# A helical minibinder on the surface of a PTS EIIB domain

The surface covered by the binder consisted of two helical stretches of the target and their adjoining loops, where small and nonpolar side chains lay between charged ones. The target was a bacterial PTS EIIB type-4 domain-containing protein. All structures and binding outcomes described here were computed rather than measured.

Target sequence: MVLVRIDDRLLHGQIVEAWVPYCKATCIIVANDEAKKNRVQRLAIESCASRTLTVKVDAVEESVQDAGSEALERERIIVLFSTLKDLIHAYDRGFRFSCINIGNIHHNGFGKQLAKSVYIDKEDEDIIKNLVSLGIDLDIRAVPWDKPVKVMG

Starting binder, 66 residues: MNKYLLRLLIEKLKNALREIENADGEEREELIKKAKKLIKIIYEYRKEEEEEEEKKKKKKKKKKNQ

The predicted pose of the binder on its target:
């Protein structure tokens, strides 16, 4: 894996145009139960694939096994979660990472603002504290060329 | 409606149509197939978003009348 990102918009142009080339990614896994269940949304997301980029939509638990699979071992993988809650769900099922990028969490503008596009509520704050206590680095920025916002330290 | 995904899909369609203009033979036919699939996906995605917005409007109107 080359990027684990929280983005409440899941897959969009900024990811394809900025993060994919920055990471030299070859595969995107959208890990989201609702997107997996919704045939139209799933097909729309999968249609963002190109000759150099595979796009998959997995349920959150499926993404844990898929990201670690032999089939994808040579891929440069971006994994997208829409919420910190889903990320913790994957972690509890064996998903491992040393750094997360928090790019978009809007909550309709409610909560504590950490960055221009990142608003966190109390539950998010508790999850962030837990991640920091586990030794996971937080990279808060929407695009690769922004200076990351430092949290807890 | 996730307008950001829709915009990305529309850009992919524009690119496909441009490639069709400059292609012929089997390559052109394959590009037309891909464009048709993408048009259908865009149409279905917009249709589902419009239906969800209609449901939300009806719920709002019902609450307001109480």
């Amino acid at each position: 894996m080359v990027l684990v990102r929280i983005d409440d918009r899941l897959l969009h142009g900024q990811i394809v145009e900025a993060w994919v080339p920055y990471c030299k990614a070859t595969c995107i896994i959208v890990a989201n139960d609702e997107a997996k269940k919704n045939r139209v949304q799933r097909l729309a997301i999968e249609s963002c694939a190109s000759r150099t980029l595979t796009v998959k939509v997995d349920a959150v638990e499926e993404s844990v096994q898929d990201a670690g699979s032999e089939a994808l071992e040579r891929e440069r993988i971006i994994v997208l979660f829409s919420t910190l809650k889903d990320l913790i769900h994957a972690y509890d099922r064996g998903f491992r990472f040393s750094c997360i990028n928090i790019g978009n969490i809007h909550h309709n503008g409610f909560g504590k603002q950490l960055a221009k596009s990142v608003y966190i509520d109390k539950e998010d704050e508790d999850i962030i504290k837990n991640l920091v206590s586990l030794g996971i680095d937080l990279d808060i920025r929407a695009v690769p060329w922004d200076k990351p916002v430092k949290v807890m330290g | 409606m996730n307008k950001y995904l829709l915009r990305l899909l529309i850009e992919k369609l524009k690119n496909a149509l441009r490639e069709i203009e400059n292609a012929d033979g089997e390559e052109r036919e394959e590009l037309i197939k891909k464009a048709k699939k993408l048009i259908k996906i865009i149409y279905e995605y917009r249709k589902e978003e419009e239906e969800e917005e209609e449901k939300k409007k009806k719920k709002k109107k019902k609450k307001k009348n109480q």

On the binder's first helix, Y4 hydrogen-bonded to target R9 and lay against both R9 and H12. Binder L8 sat among target H12, G13, V16 and C48, while L5 covered target A44 and I45, and L9 also met A44. Binder K12 rested on target S47 and C48 and hydrogen-bonded to the backbone of A49. From the second helix, I41, E44, Y45 and E48 together covered target V40 and A44, with E44 forming a salt bridge to target R39.

Each variant was made from the best design so far, the incumbent, and compared with it.

## Along the target helix from R39 to C48

The first variant combined E11W and K37Y, and predicted affinity rose. Neither original residue had held a steady contact. Binder Y37 now lay against target S47, and W11 grazed target E17, while binder K12 left S47 and gained a hydrogen bond to the backbone of target C48. The aromatic rings may have extended the buried surface, although their contributions could not be separated. Both replacements were carried forward.

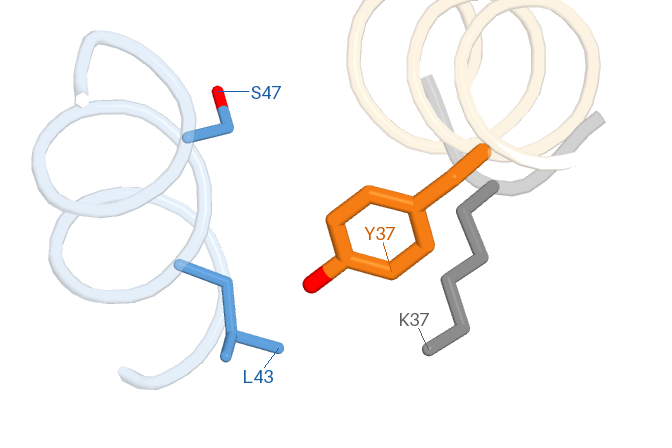
Binder K37Y beside target L43 and S47, with the old side chain in gray, the new one in orange and target residues in blue. In every panel, a dashed line is a polar contact in that particular model; the text counts only contacts that most of the models share.

With L5V, the modelled interface deteriorated. Leucine had reached target A44 and I45, whereas the shorter valine met Q41 in a shifted pose. Binder L8 moved from target G13 and V16 onto A44 and I45, W11 gained target G13, and Y4 lost its hydrogen bond to target R9. The new contacts apparently did not repay those lost, and the incumbent kept its leucine.

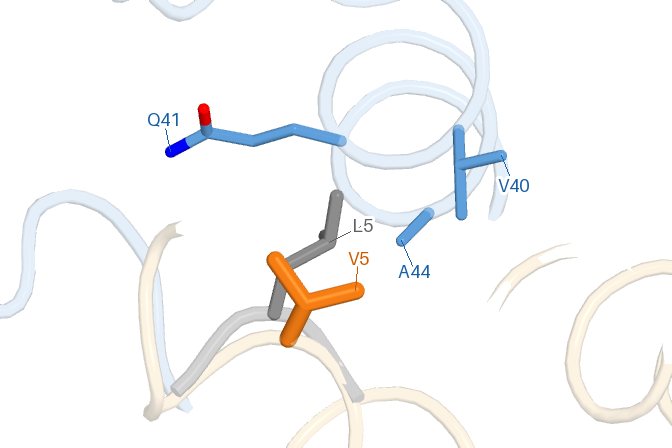
Binder L5V near target V40, Q41 and A44, with the old binder superimposed on the new pose.

A variant carrying L9Y, L38P and I41V ranked far worse and could not be placed reliably on the target. In the incumbent, L9 touched target A44, I41 covered target L43 and A44, and L38 skimmed target S47. Proline may have disrupted the second helix, since it lacks the backbone NH that helical hydrogen bonding requires, but crowding by tyrosine or valine's shorter reach could also have contributed.

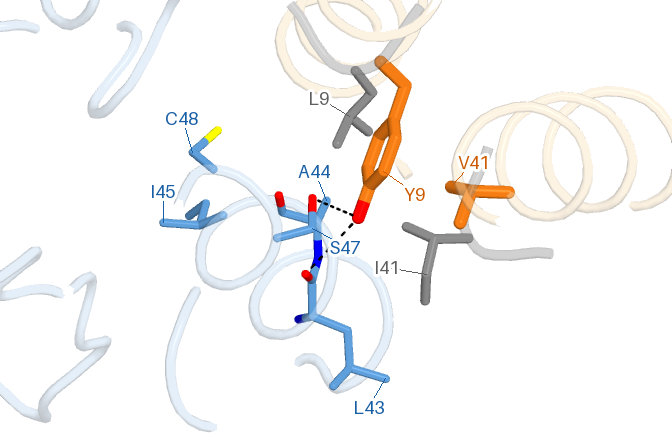
Binder L9Y and I41V with target L43, A44, I45, S47 and C48.

Predicted affinity fell steeply with L9W, Y37F and E44M. The original side chains had met target A44, S47, and R39 and V40, respectively, but no dependable pose showed what their replacements did. Tryptophan may have been too large for the space over A44, although the variant also removed a hydroxyl group and a salt-bridging charge.

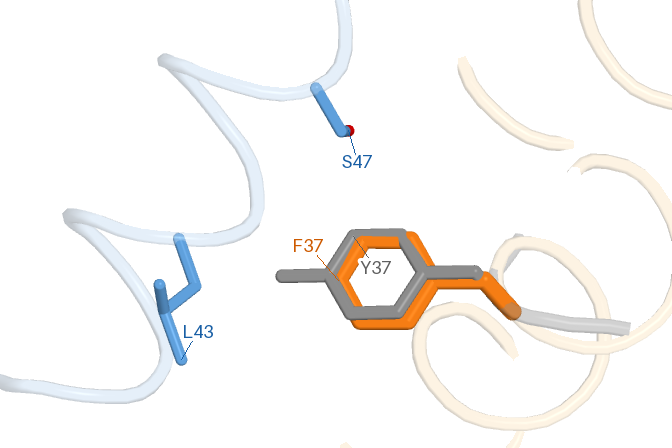
Binder Y37F near target L43 and S47, with the variant superimposed on the earlier design's pose.

The single replacement Y37H was predicted to be damaging. Where tyrosine had lain against target S47, histidine formed a hydrogen bond to it. An exposed hydrogen bond competes with water, and this one was perhaps worth less than the cover given by the larger ring. Y37 was retained.

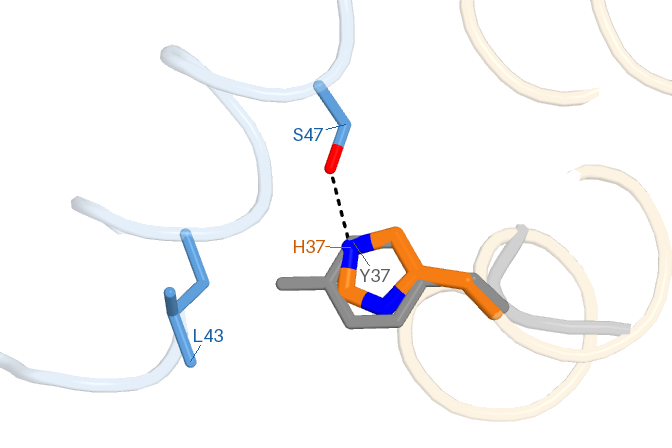
Binder Y37H alongside target L43 and S47.

## Between target H12 and A44

Pairing L8M with E27L gave a much lower predicted affinity. Methionine kept leucine's contacts with target H12, G13, V16 and C48 and added L11. Binder position 27 lost a faint contact with target R51, and K12 lost its hydrogen bond to the backbone of target C48. These modest changes did not readily explain so large a fall. The cost of ordering a flexible methionine and the loss of an acidic side chain near R51 were both possible causes.

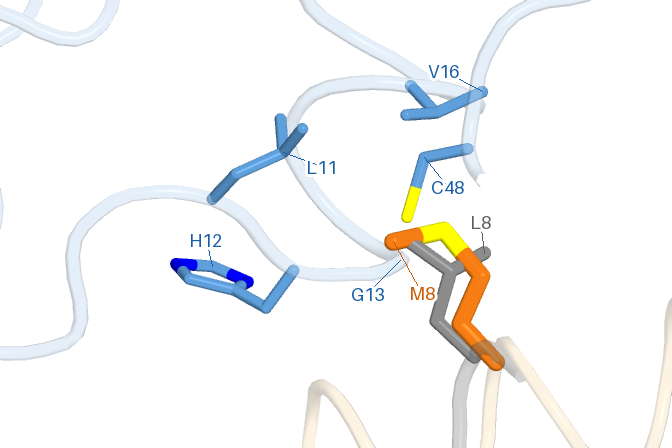
Binder L8M among target L11, H12, G13, V16 and C48.

When L5V, E44M and E50A were introduced together, the modelled interface improved. Position 5 again exchanged target A44 and I45 for Q41, with the same changes in the contacts of binder Y4, L8 and W11 as before. Binder M44 gave up the salt bridge and lay along target R39 and V40, while position 50 had no steady contact in either form.

Because L5V alone had ranked worse, the gain depended on one or both of its companions. A plausible reading was that methionine suited V40 and the aliphatic stem of R39, though alanine at position 50 might also have stabilized the helix. All three replacements entered the incumbent.

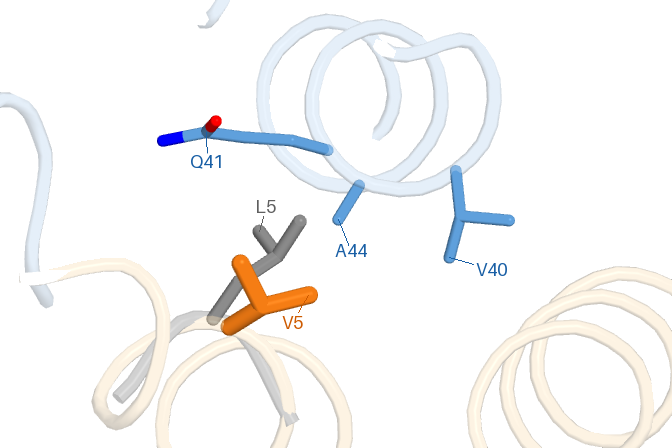
Binder L5V with target V40, Q41 and A44, the old binder being overlaid on the new pose.

The variant with V5I and E48S ranked worse. Isoleucine left target Q41 for A44 and I45, and binder L8 moved off those residues and onto target V16. In this shifted pose, binder W11 lost target G13, while N2 and K12 gained hydrogen bonds to the backbones of target R9 and C48, respectively. Binder S48 still touched target V40. The larger residue at position 5 may have displaced L8, but an effect of serine, a poor helix former, could not be excluded.

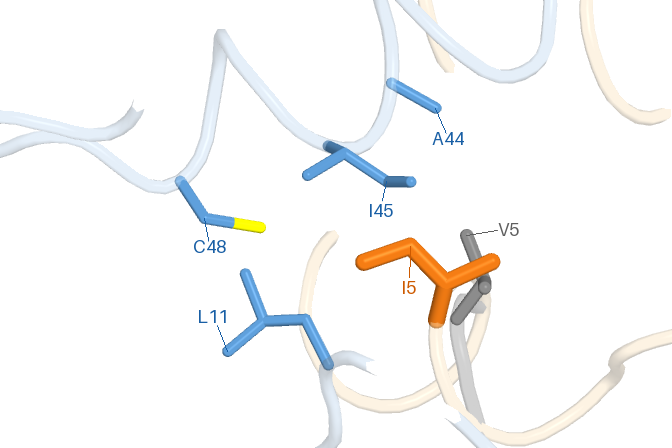
Binder V5I near target L11, A44, I45 and C48, with the old binder overlaid on the new pose.

Together, L8F and N15D were predicted to be severely damaging. Leucine had spanned target H12, A44, I45 and C48, whereas phenylalanine met G13, V16 and C48. As the pose shifted, binder W11 lost target G13 and V16, and V5 moved from target Q41 to A44. New hydrogen bonds from binder N2 and Y4 to target R9 did not compensate. The ring may have taken the place of W11, and aspartate, which lost asparagine's light contact with target E17, may have been repelled by that residue.

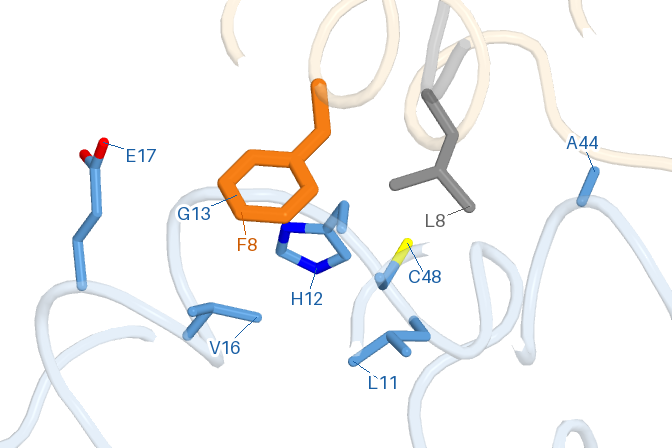
Binder L8F amid target residues including H12, G13, V16, A44 and C48.

## The target's R9 loop and the margins of the site

With Y4Q and V5N, predicted affinity was far lower, and no credible bound arrangement emerged. Binder Y4 had leaned on target R9, and V5 on target Q41. Both became polar amides, which are costly to withdraw from water, so the start of the first helix probably lost useful packing.

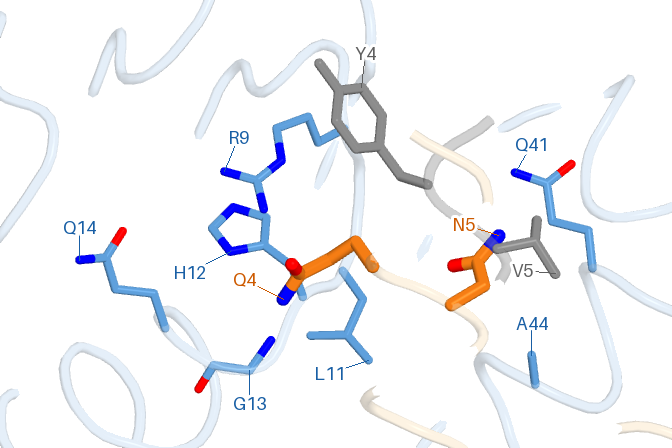
Binder Y4Q and V5N with target residues including R9, H12, Q41 and A44.

The combination of L9H, W11Q and K12Y ranked far worse, leaving the binder's placement unresolved. In the incumbent, L9 met target A44, W11 covered target G13, V16 and E17, and K12 touched target C48. Losing the broad indole surface was a plausible cause, but so much of the binding face changed that no single replacement could be blamed.

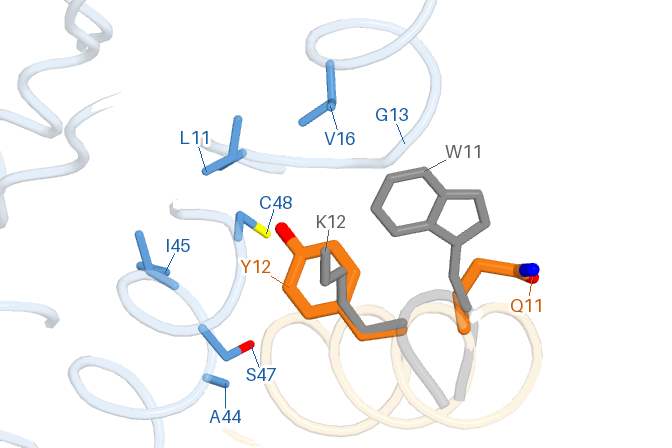
Binder W11Q and K12Y near target G13, V16, S47 and C48, with the variant overlaid on the earlier design's pose.

Q66N left predicted affinity essentially unchanged. Neither amide at the binder's C terminus made lasting contact with the target, consistent with the replacement being tolerated. The incumbent kept Q66.

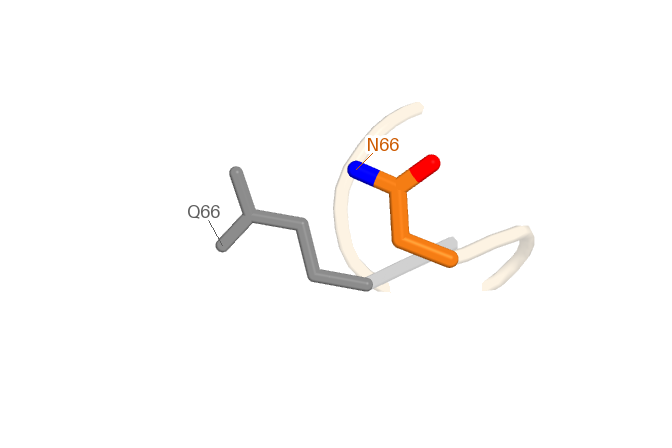
Binder Q66N, with no target residue near enough to be drawn.

On introducing L38W, the modelled interface deteriorated sharply. Leucine had only brushed target S47, yet the tryptophan variant had no reliable pose. So slight a contact could not explain the result, and the bulky ring may instead have disturbed the packing between the binder's own helices.

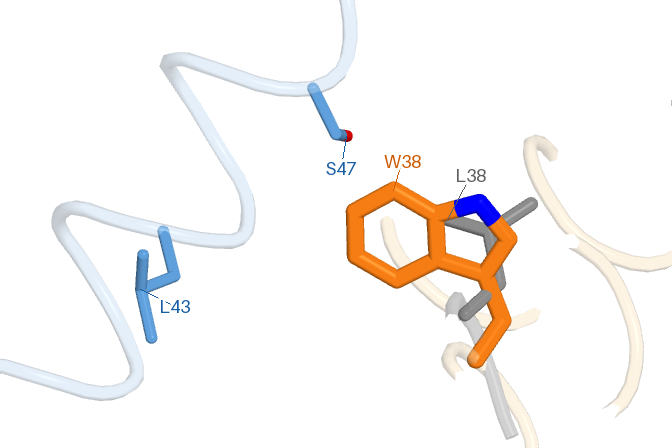
Binder L38W beside target L43 and S47.

## The binder's first helix, from target Q41 to C48

V5A lowered predicted affinity greatly. Alanine touched target Q41 just as valine had, so the identity of the partner offered no explanation. The two missing methyl groups may have left the interface less completely filled, and valine was retained.

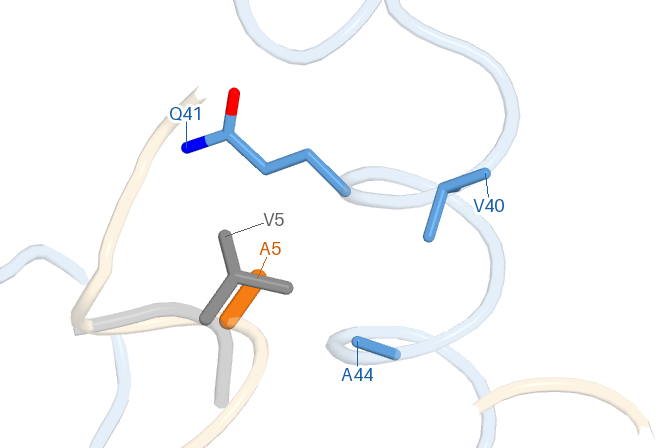
Binder V5A next to target V40, Q41 and A44.

The replacements Y4S, L8M and Y45F were jointly predicted to be highly damaging. Binder Y4 had covered target R9, L8 had lain among target H12, A44, I45 and C48, and Y45 had met target V40. The variant's pose was too uncertain for new contacts to be assigned. Both variants containing L8M had fared badly, which cast suspicion on methionine without isolating it.

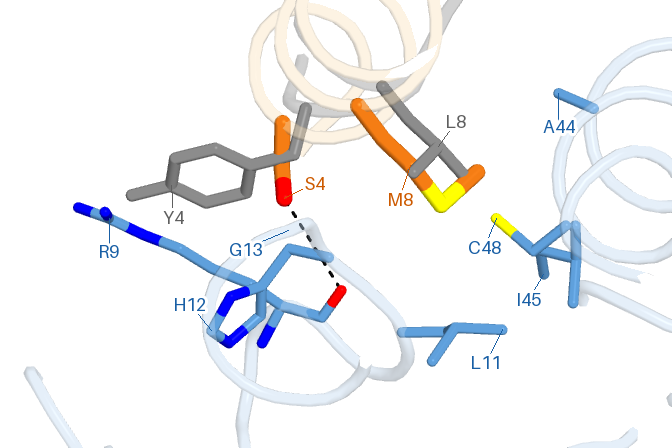
Binder L8M and Y4S with target residues including R9, H12, A44, I45 and C48.

Predicted affinity fell with Y4W and K12Y. Tryptophan kept target R9 and added H12, while tyrosine kept target C48 and hydrogen-bonded to its backbone. The pose shifted, however: binder V5 left target Q41 and took over A44 and I45 from binder L8, and N2 bonded to the backbone of target R9. As in the variant with V5I and E48S, additional hydrogen bonds accompanied a poorer outcome, suggesting that the seating of the helix mattered more.

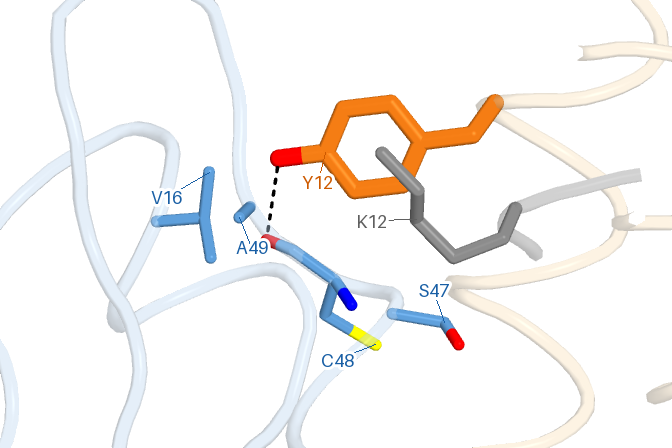
Binder K12Y beside target V16, S47, C48 and A49.

A variant bearing L9F and I41N ranked far worse and yielded no trustworthy pose. Binder L9 had rested on target A44, and I41 on target L43. Phenylalanine may have crowded the first site, while asparagine brought a polar group to the nonpolar second. Every ring tried at position 9 coincided with an unresolved pose, although each came with other replacements.

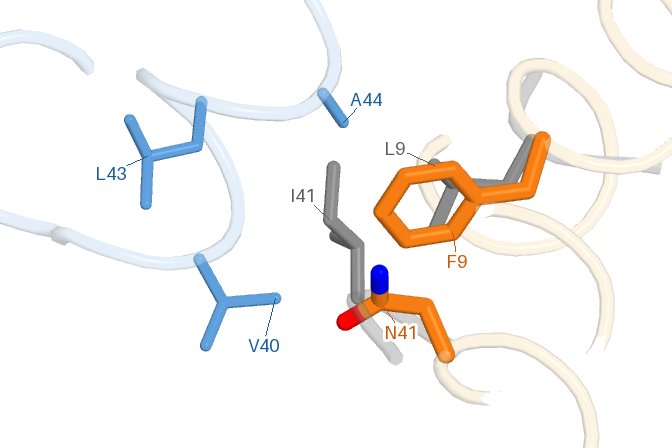
Binder L9F and I41N with target V40, L43 and A44.

The single replacement K12L was predicted to be advantageous. Lysine had touched target C48, whereas leucine covered both S47 and C48, and binder K34 gained a hydrogen bond to the backbone of S47. A compact nonpolar side chain probably suited this uncharged end of the target helix better than a long, charged one. The replacement was kept.

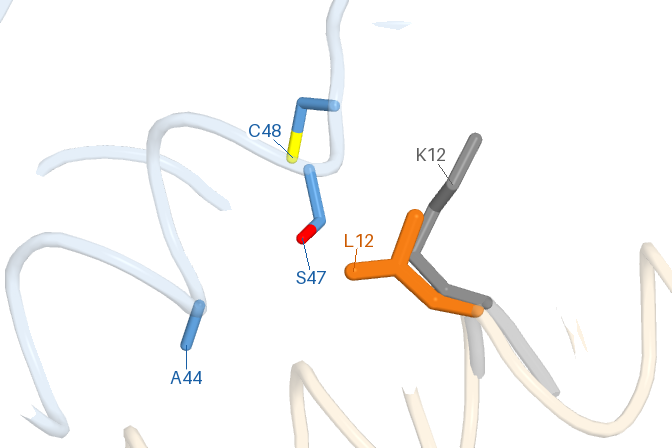
Binder K12L beside target A44, S47 and C48.

## The interface as a whole

The best design carried L5V, E11W, K12L, K37Y, E44M and E50A. It ranked far better than the starting binder, and its interface was modelled with confidence.

Final binder sequence: MNKYVLRLLIWLLKNALREIENADGEEREELIKKAKYLIKIIYMYRKEEAEEEEKKKKKKKKKKNQ

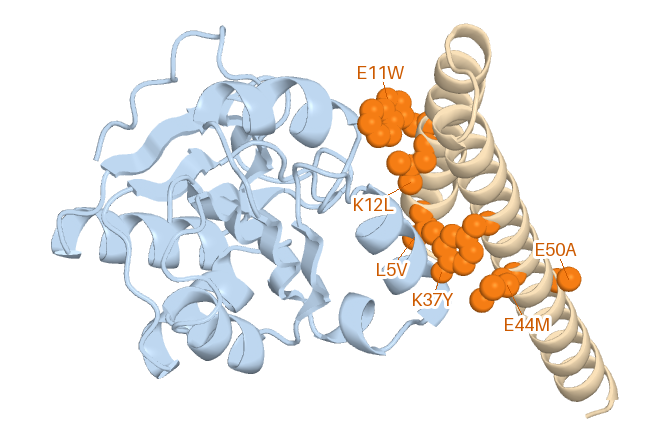
The whole final complex, with the target in pale blue, the binder in pale orange and side chains that differ from the start as orange spheres.

The predictions favored a largely nonpolar first helix spanning both helical stretches of the target. At its centre, binder L8 lay among target H12, A44, I45 and C48, with L9 also over A44. Aromatic residues flanked this centre, Y4 against target R9 and W11 across target G13, V16 and E17. Leucine was preferred to lysine at position 12, over target S47 and C48. At position 5, valine against target Q41 was much better than alanine, but it outranked leucine only in company with M44 and A50.

On the second helix, the favored design placed I41 against target L43, M44 along target R39 and V40, and Y45 and E48 around V40, while K34 bonded to the backbone of target S47. Tyrosine was preferred to histidine at position 37, and leucine strongly to tryptophan at position 38, although neither position was among the final steady contacts.

Evidence from combined replacements, necessarily less certain, argued against methionine or phenylalanine at position 8, rings at position 9, polar residues in place of Y4, V5, W11 or I41, and proline within the second helix. Added hydrogen bonds were no assurance of higher predicted affinity. What the predictions favored against this target was close nonpolar packing, with each side chain sized to the space available.